Mutating a minibinder against an HTH MarR-type domain-containing protein from Bacillales

Target sequence: MSRTQDELGLLLSRTYLSLKRETSRMLQEFELTPEQFSLIAELDKQDNITQKELADLTEREQTTVTKIVDKLVKKGLVTRGHDPHDRRAIRLQITAEGRELVKDIKPKIEEIENHAYIGFQRKDIELLHTLIRKLHQNLQ

Starting binder sequence: PDLREVAYLRQQLRIVRGDEAELKRKLAKAKAQDDDEDARDSAGLLAIFQYYIRRYQRRLREALAQ

Predicted starting complex, target first:
């Protein structure tokens, strides 16, 4: 038996499942799913964008984004509005409550990340990031 | 039989079956909540884990037959 016989695909999938489990447990105290948080976090970075732009940025289907945005609007974390200079453009805006949640959650995400990288040197983290980005690009 | 390989494969199967059980529960919960994205995510992961379970089972049978 050799540890090098482990499949990269399974390892990536198990790692993703572990990260999602940790993130989901933490987000439950804020009454958010990881999917909901990912959208308001993106809007905190780039506010006042369309649902199509948000779907492209998060690599999601527009119909999926619409359903998540509907839930975020019901929670008072996002609003839909028309561009005053183009009434056909529906733009998403994060609310003050939404920004406060992102601010509160960010340090908790950092704690999860810090734990995940216990024992890593900075050069190893940078190399891992480079290799994962290339793998992701090849799978596009 | 290669006892190190057998022990390794049995350990891997136990771990991955635990993850499979979790994913089955997540999928059922997502469907009950009409959460399409979480259902799709859980179903995709479940299929991946089930593929590896079948691979580990085959390797275990082969290792025990040696």
């Amino acid at each position: 038996m050799s540890r090098t016989q482990d499949e990269l695909g399974l390892l990536l999938s198990r790692t993703y499942l572990s990260l999602k489990r940790e993130t989901s447990r933490m987000l439950q105290e804020f009454e958010l799913t990881p999917e909901q948080f990912s959208l308001i976090a993106e809007l905190d970075k780039q506010d006042n964008i369309t649902q199509k732009e948000l779907a492209d940025l998060t690599e999601r289907e527009q119909t999926t984004v619409t359903k998540i945005v509907d839930k975020l609007v019901k929670k008072g974390l996002v609003t839909r509005g028309h561009d005053p200079h183009d009434r056909r453009a529906i733009r998403l805006q994060i609310t003050a409550e939404g920004r406060e949640l992102v601010k509160d959650i960010k340090p908790k995400i950092e704690e999860i990340e810090n734990h995940a990288y216990i024992g890593f040197q900075r050069k190893d983290i940078e190399l891992l990031h480079t290799l994962i980005r290339k793998l992701h690009q090849n799978l596009q | 039989p290669d006892l190190r390989e057998v022990a390794y494969l049995r350990q891997q199967l136990r771990i991955v079956r635990g993850d499979e059980a979790e994913l089955k529960r997540k999928l059922a919960k997502a469907k009950a909540q009409d959460d399409d994205e979480d259902a799709r995510d859980s179903a995709g992961l479940l299929a991946i884990f089930q593929y590896y379970i079948r691979r580990y089972q085959r390797r275990l049978r082969e290792a025990l037959a040696q």

All structures and effects on binding described here are computational predictions, not measurements.

1. Problem: Binder Phe49 lies against target Leu10, Ser13 and Arg14, and binder Tyr56 against the same leucine. What does F49N/Y56D do?

Solution: The modelled interface deteriorates, so the parent sequence, meaning the best design so far, is kept. Neither new residue holds a steady contact, probably because small polar side chains cannot cover the surface around target Leu10 as the rings do.

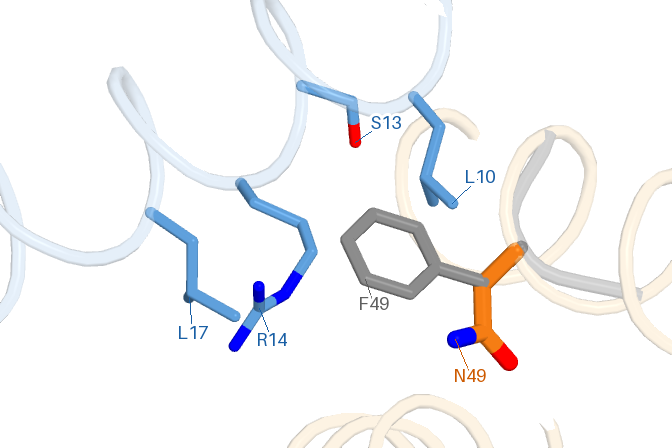
F49N beside target Leu10, Ser13, Arg14 and Leu17, with the old side chain gray, the new one orange and target residues blue. The close-ups each come from a single predicted structure, whose polar contacts are dashed; the text counts only contacts that most of the models share.

2. Problem: Binder Asp41 rests on target Tyr16, hydrogen-bonds to it and forms a salt bridge with target Lys20. How does D41E fare?

Solution: It is predicted to be tolerated, but is not carried forward. Glutamate preserves these interactions, and its added packing against target Lys20 may be offset by nearing the negative charge of target Glu35.

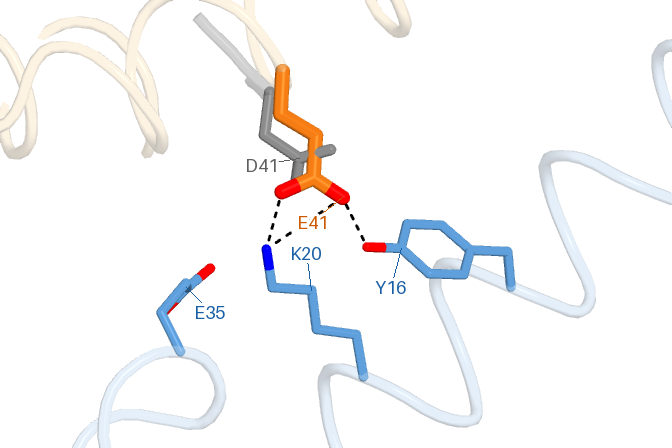
D41E with target Tyr16, Lys20 and Glu35.

3. Problem: In the binder's first helix, Glu5 grazes target Ser2 and Val16 just reaches target Leu10. What follows from E5Q/V16I?

Solution: The modelled interface improves, and this variant becomes the parent sequence. Binder Ile16 settles against target Leu10, whereas binder Gln5 only brushes target Arg3. The extra hydrophobic reach is the likelier cause, though the mutations are not tested separately.

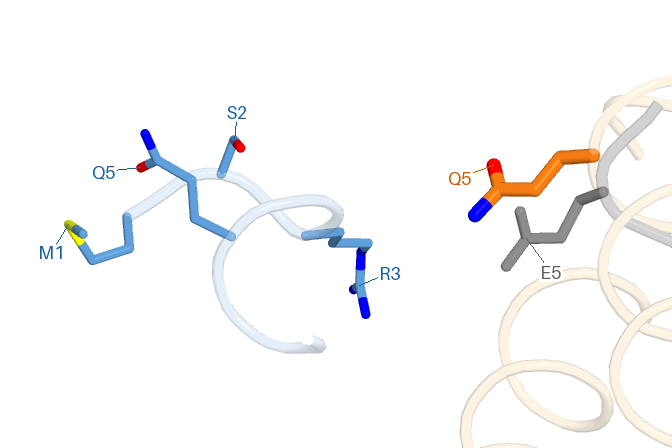
E5Q with target Met1, Ser2, Arg3 and Gln5.

4. Problem: Binder Asp38 pairs with target Lys20 near target Glu35, while binder Phe49 covers target Leu10, Ser13 and Arg14. What is the effect of D38R/F49P?

Solution: It is predicted to be severely damaging and is dropped. The binder can no longer be placed reliably. Arginine may repel target Lys20, and proline may distort the binder's second helix; either could suffice.

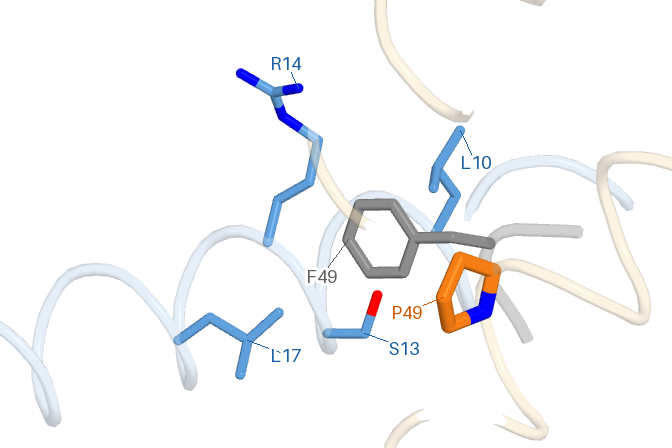
F49P with target Leu10, Ser13, Arg14 and Leu17.

5. Problem: Binder Asp41 still engages target Tyr16 and Lys20. What happens with D41S?

Solution: The modelled interface deteriorates, and aspartate stays. Serine hydrogen-bonds to target Lys20 but gives up the salt bridge and the contact with target Tyr16. Since glutamate is tolerated, this position appears to need a carboxylate that reaches both partners.

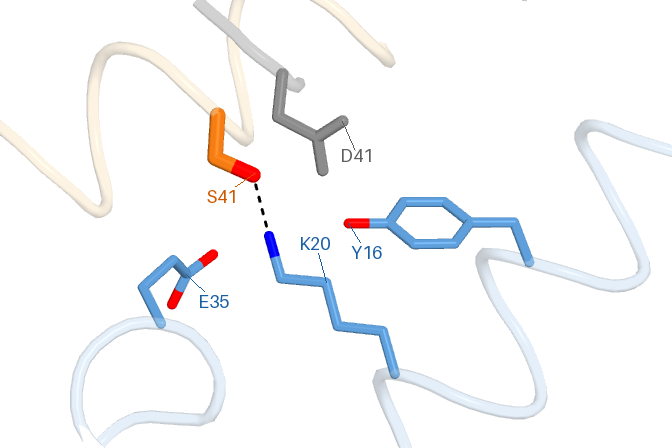
D41S with target Tyr16, Lys20 and Glu35.

6. Problem: Binder Phe49 and Tyr56 share target Leu10, with the former also touching target Ser13 and Arg14. How does F49M/Y56F compare?

Solution: The modelled interface holds level, and the parent sequence stands. Methionine keeps the partners of binder Phe49, while binder Phe56 meets target Glu7 and Leu10. This suggests that nonpolar bulk matters more than a ring at 49 or a hydroxyl at 56.

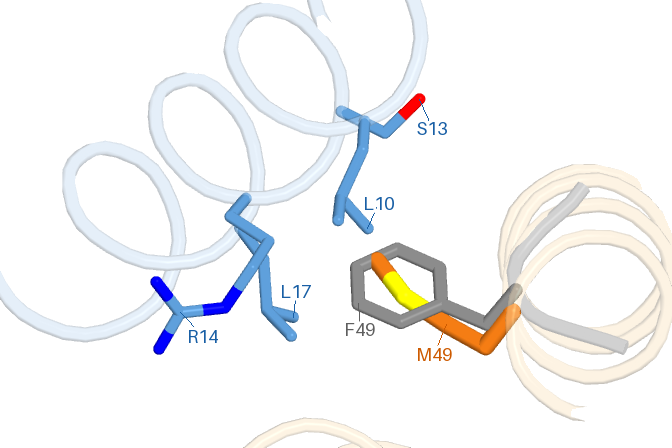
F49M with target Leu10, Ser13, Arg14 and Leu17.

7. Problem: Binder Gln12 has no lasting target contact, and binder Lys26 skims target Leu17. What does Q12M/K26M bring?

Solution: The pair is predicted to be advantageous and joins the parent sequence. Binder Met26 lies across target Leu17, Lys20 and Arg21, while binder Met12 lightly touches target Asp6, Leu10 and Arg14. Binder Lys29 gains a hydrogen bond to target Gln28, and binder Asp34 a salt bridge to target Lys67. Methionine plausibly suits a leucine flanked by positive residues better than lysine does, but neither mutation can be credited alone.

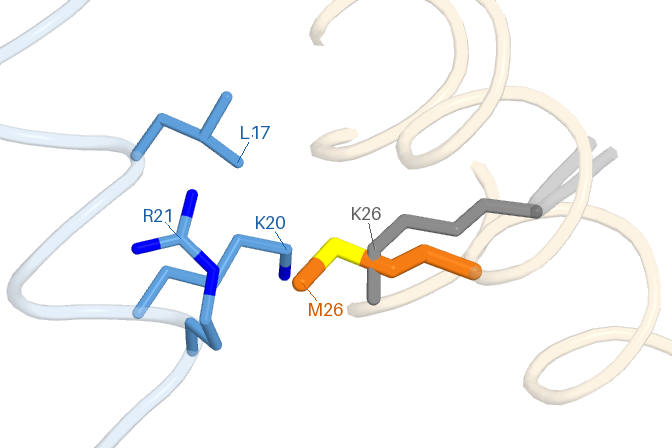
K26M with target Leu17, Lys20 and Arg21.

8. Problem: Binder Leu45 sits against target Ser13, Tyr16 and Leu17, and binder Ile48 grazes that serine. What results from L45W/I48N?

Solution: The modelled interface deteriorates sharply, and the variant is discarded. Binder Asn48 hydrogen-bonds to target Ser13, but binder Trp45 and Met26 both lack contact with target Leu17. Tryptophan may be too bulky for the helices to seat closely, although asparagine, a poor helix former, could also contribute.

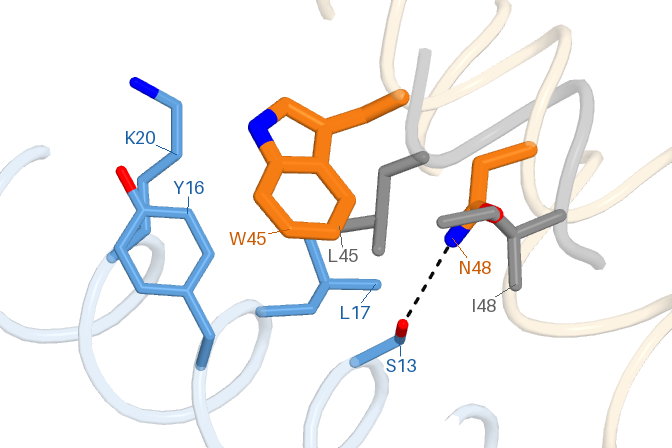
L45W/I48N with target Ser13, Tyr16, Leu17 and Lys20.

9. Problem: Asp35, in the binder's loop, hydrogen-bonds to target Thr33 and lies against target Glu35. How does D35G fare?

Solution: It is predicted to be advantageous and is carried forward. Glycine itself hardly touches the target, but binder Asp36 and Asp38 gain backbone hydrogen bonds with target Glu35, and the latter also meets target Pro34. Removing a repelling charge and freeing the loop probably outweigh the salt bridges lost at target Lys67.

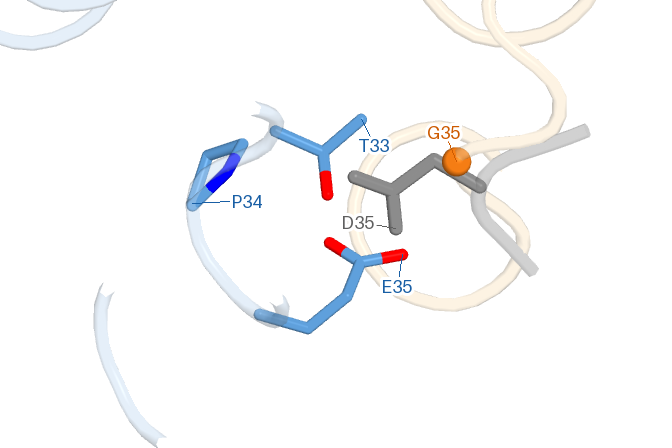
D35G with target Thr33, Pro34 and Glu35.

10. Problem: Binder Ile16 rests on target Leu10, and binder Gly35 brushes target Thr33 and Glu35. What does I16W/G35H do?

Solution: The prediction is heavily damaging, so neither mutation stays. No dependable bound arrangement emerges to explain it. Both side chains grow considerably, making crowding at either site a reasonable guess.

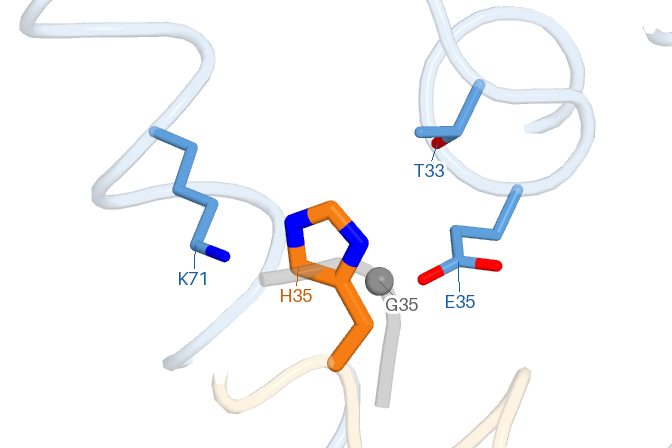
G35H with target Thr33, Glu35 and Lys71.

11. Problem: Binder Tyr52 covers target Gly9 and Leu10 and hydrogen-bonds to that leucine's backbone. What is the effect of Y52I?

Solution: The modelled interface deteriorates, and tyrosine is retained. Isoleucine still touches target Leu10, but lacks the hydroxyl and seems too short to cover the surface left open by target Gly9. Farther away, binder Met26 loses target Leu17 and Arg21.

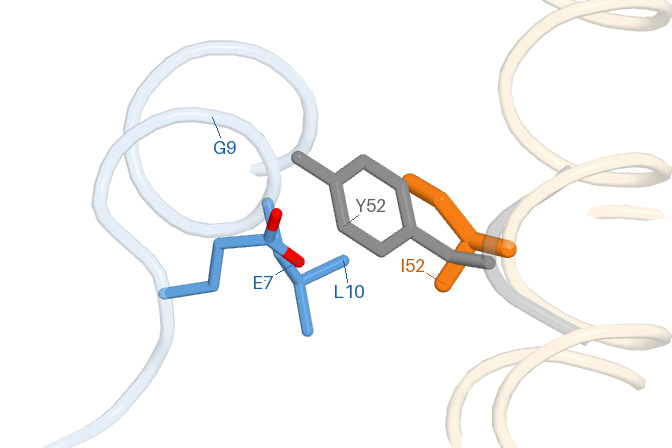
Y52I with target Glu7, Gly9 and Leu10.

12. Problem: Binder Ile15 just reaches target Arg14, and binder Asp36 has a backbone hydrogen bond with target Glu35. What follows from I15Q/D36N?

Solution: The pair is predicted to be tolerated, leaving the parent sequence unchanged. Binder Asn36 keeps the backbone bond, which presumably needs no charge. Binder Gln15 hydrogen-bonds to target Arg14, a gain perhaps balanced by binder Lys29 releasing target Gln28.

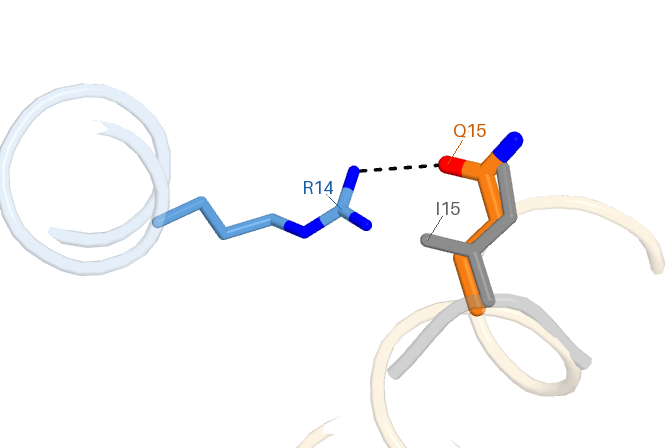
I15Q with target Arg14.

13. Problem: Binder Asp19 forms a salt bridge with target Arg14 and touches target Leu17; binder Phe49 now contacts both, plus target Ser13. How does D19L/F49H compare?

Solution: The modelled interface deteriorates greatly, and the variant is set aside. Its placement on the target is uncertain. Leucine cannot pair with the arginine's charge and histidine is more polar than phenylalanine, so either mutation might undermine this shared patch.

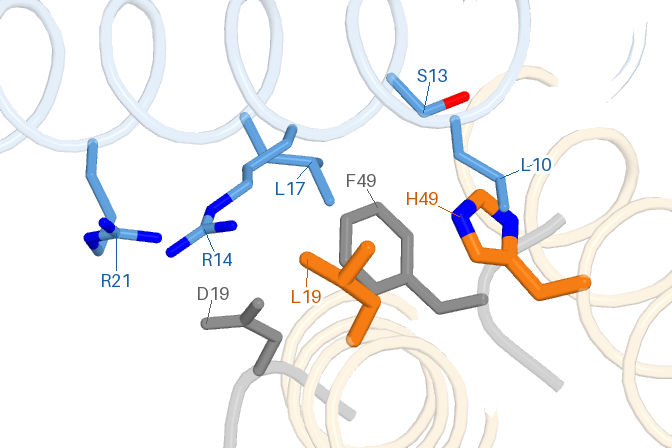
D19L/F49H with target Leu10, Ser13, Arg14, Leu17 and Arg21.

14. Problem: Binder Leu23 leans on target Leu17. What happens with L23I?

Solution: The mutation is predicted to be tolerated, though it is not adopted. Isoleucine makes the same contact, suggesting that either branching pattern supplies enough hydrophobic surface.

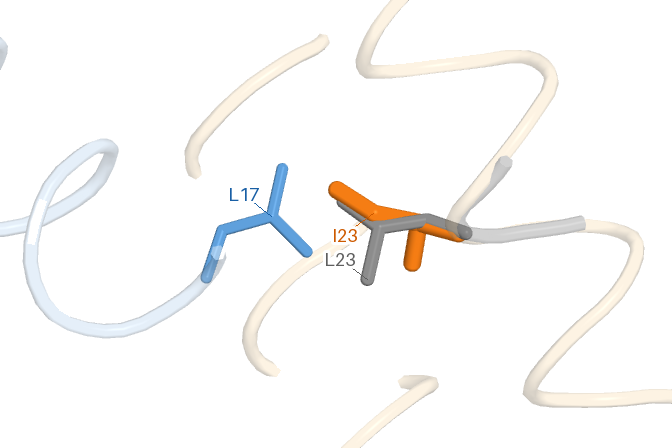
L23I with target Leu17.

15. Problem: Binder Glu37 lies against target Arg60 and Glu35, with a salt bridge to the first and a backbone hydrogen bond to the second. What does E37D do?

Solution: It is predicted to be damaging, so glutamate remains. The salt bridge survives, but the backbone bond and the packing against target Arg60 disappear. Length therefore seems to matter even when charge is conserved.

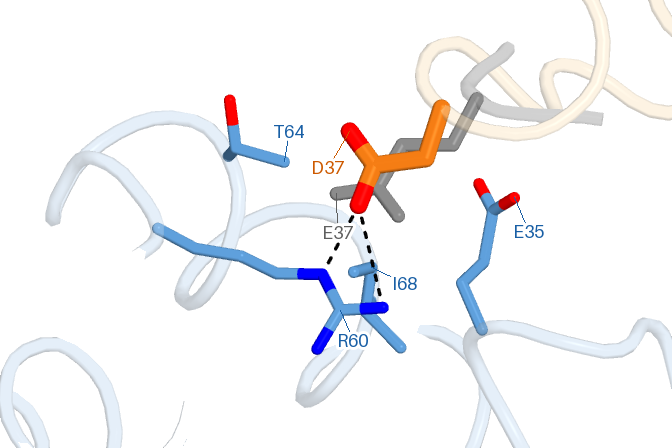
E37D with target Glu35, Arg60, Thr64 and Ile68.

16. Problem: Binder Gly35 skims target Thr33 and Glu35, and binder Asp36 has a backbone hydrogen bond with that glutamate. What results from G35N/D36E?

Solution: The modelled interface deteriorates, and both mutations are dropped. Binder Glu36 gains a salt bridge to target Lys67, yet binder residues 36 to 38 lose their backbone bonds with target Glu35. This roughly reverses the trade seen with D35G, suggesting that close backbone fit is worth more than that bridge.

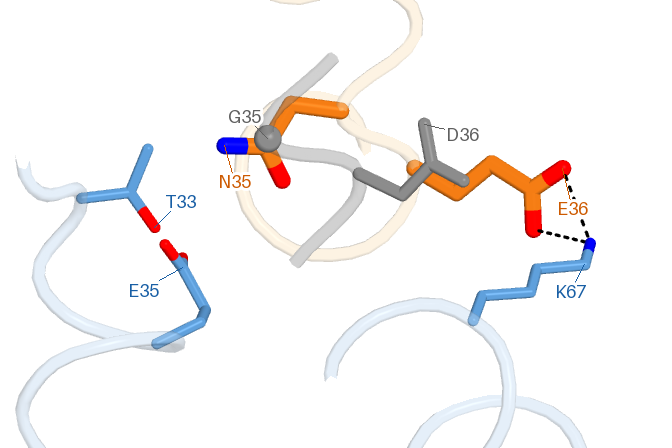
G35N/D36E with target Thr33, Glu35 and Lys67.

17. Problem: Binder Ile16 sits against target Leu10. How does I16T fare?

Solution: It is predicted to be damaging, and isoleucine stays. Threonine, like the original valine, only grazes the leucine, supporting the inference that isoleucine's longer nonpolar branch is useful here.

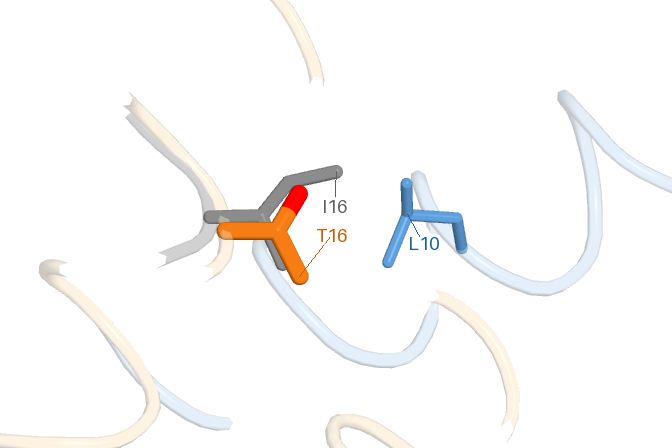
I16T with target Leu10.

The best design overall is variant 9, which carries E5Q/Q12M/V16I/K26M/D35G. Its interface is confidently modelled and is predicted to be far better than the starting one.

Final sequence: PDLRQVAYLRQMLRIIRGDEAELKRMLAKAKAQDGDEDARDSAGLLAIFQYYIRRYQRRLREALAQ

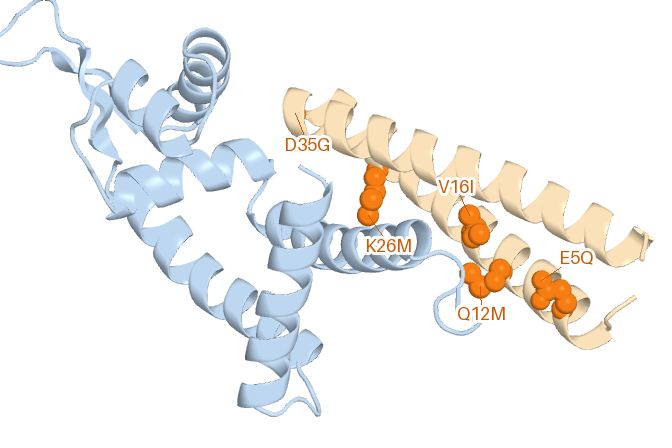
The final complex, with the target pale blue, the binder pale orange and side chains that differ from the start as orange spheres.

The predictions favor hydrophobic cover along the target helix bearing Leu10 and Leu17. On the binder, that means isoleucine at 16, leucine or isoleucine at 23, methionine at 26, leucine at 45, phenylalanine or methionine at 49, tyrosine at 52 and an aromatic ring at 56.

Around this strip, the models favor complementary charges: binder Asp19 with target Arg14, binder Asp38 and an acid at 41 with target Lys20, and binder Glu37 with target Arg60. Binder Glu22 also pairs with target Arg21, and binder Arg55 and Arg59 with target Glu7, though no variant tests them. Glycine at binder position 35 appears to let the neighboring backbone approach target Glu35.

The predictions disfavor threonine at binder position 16, a shorter acid at 37, serine at 41 and isoleucine at 52. Less certainly, because the mutations come in pairs, they argue against tryptophan at 16 or 45, losing the acids at 19 or 38, replacing the glycine at 35, polar residues or proline at 49, and aspartate at 56.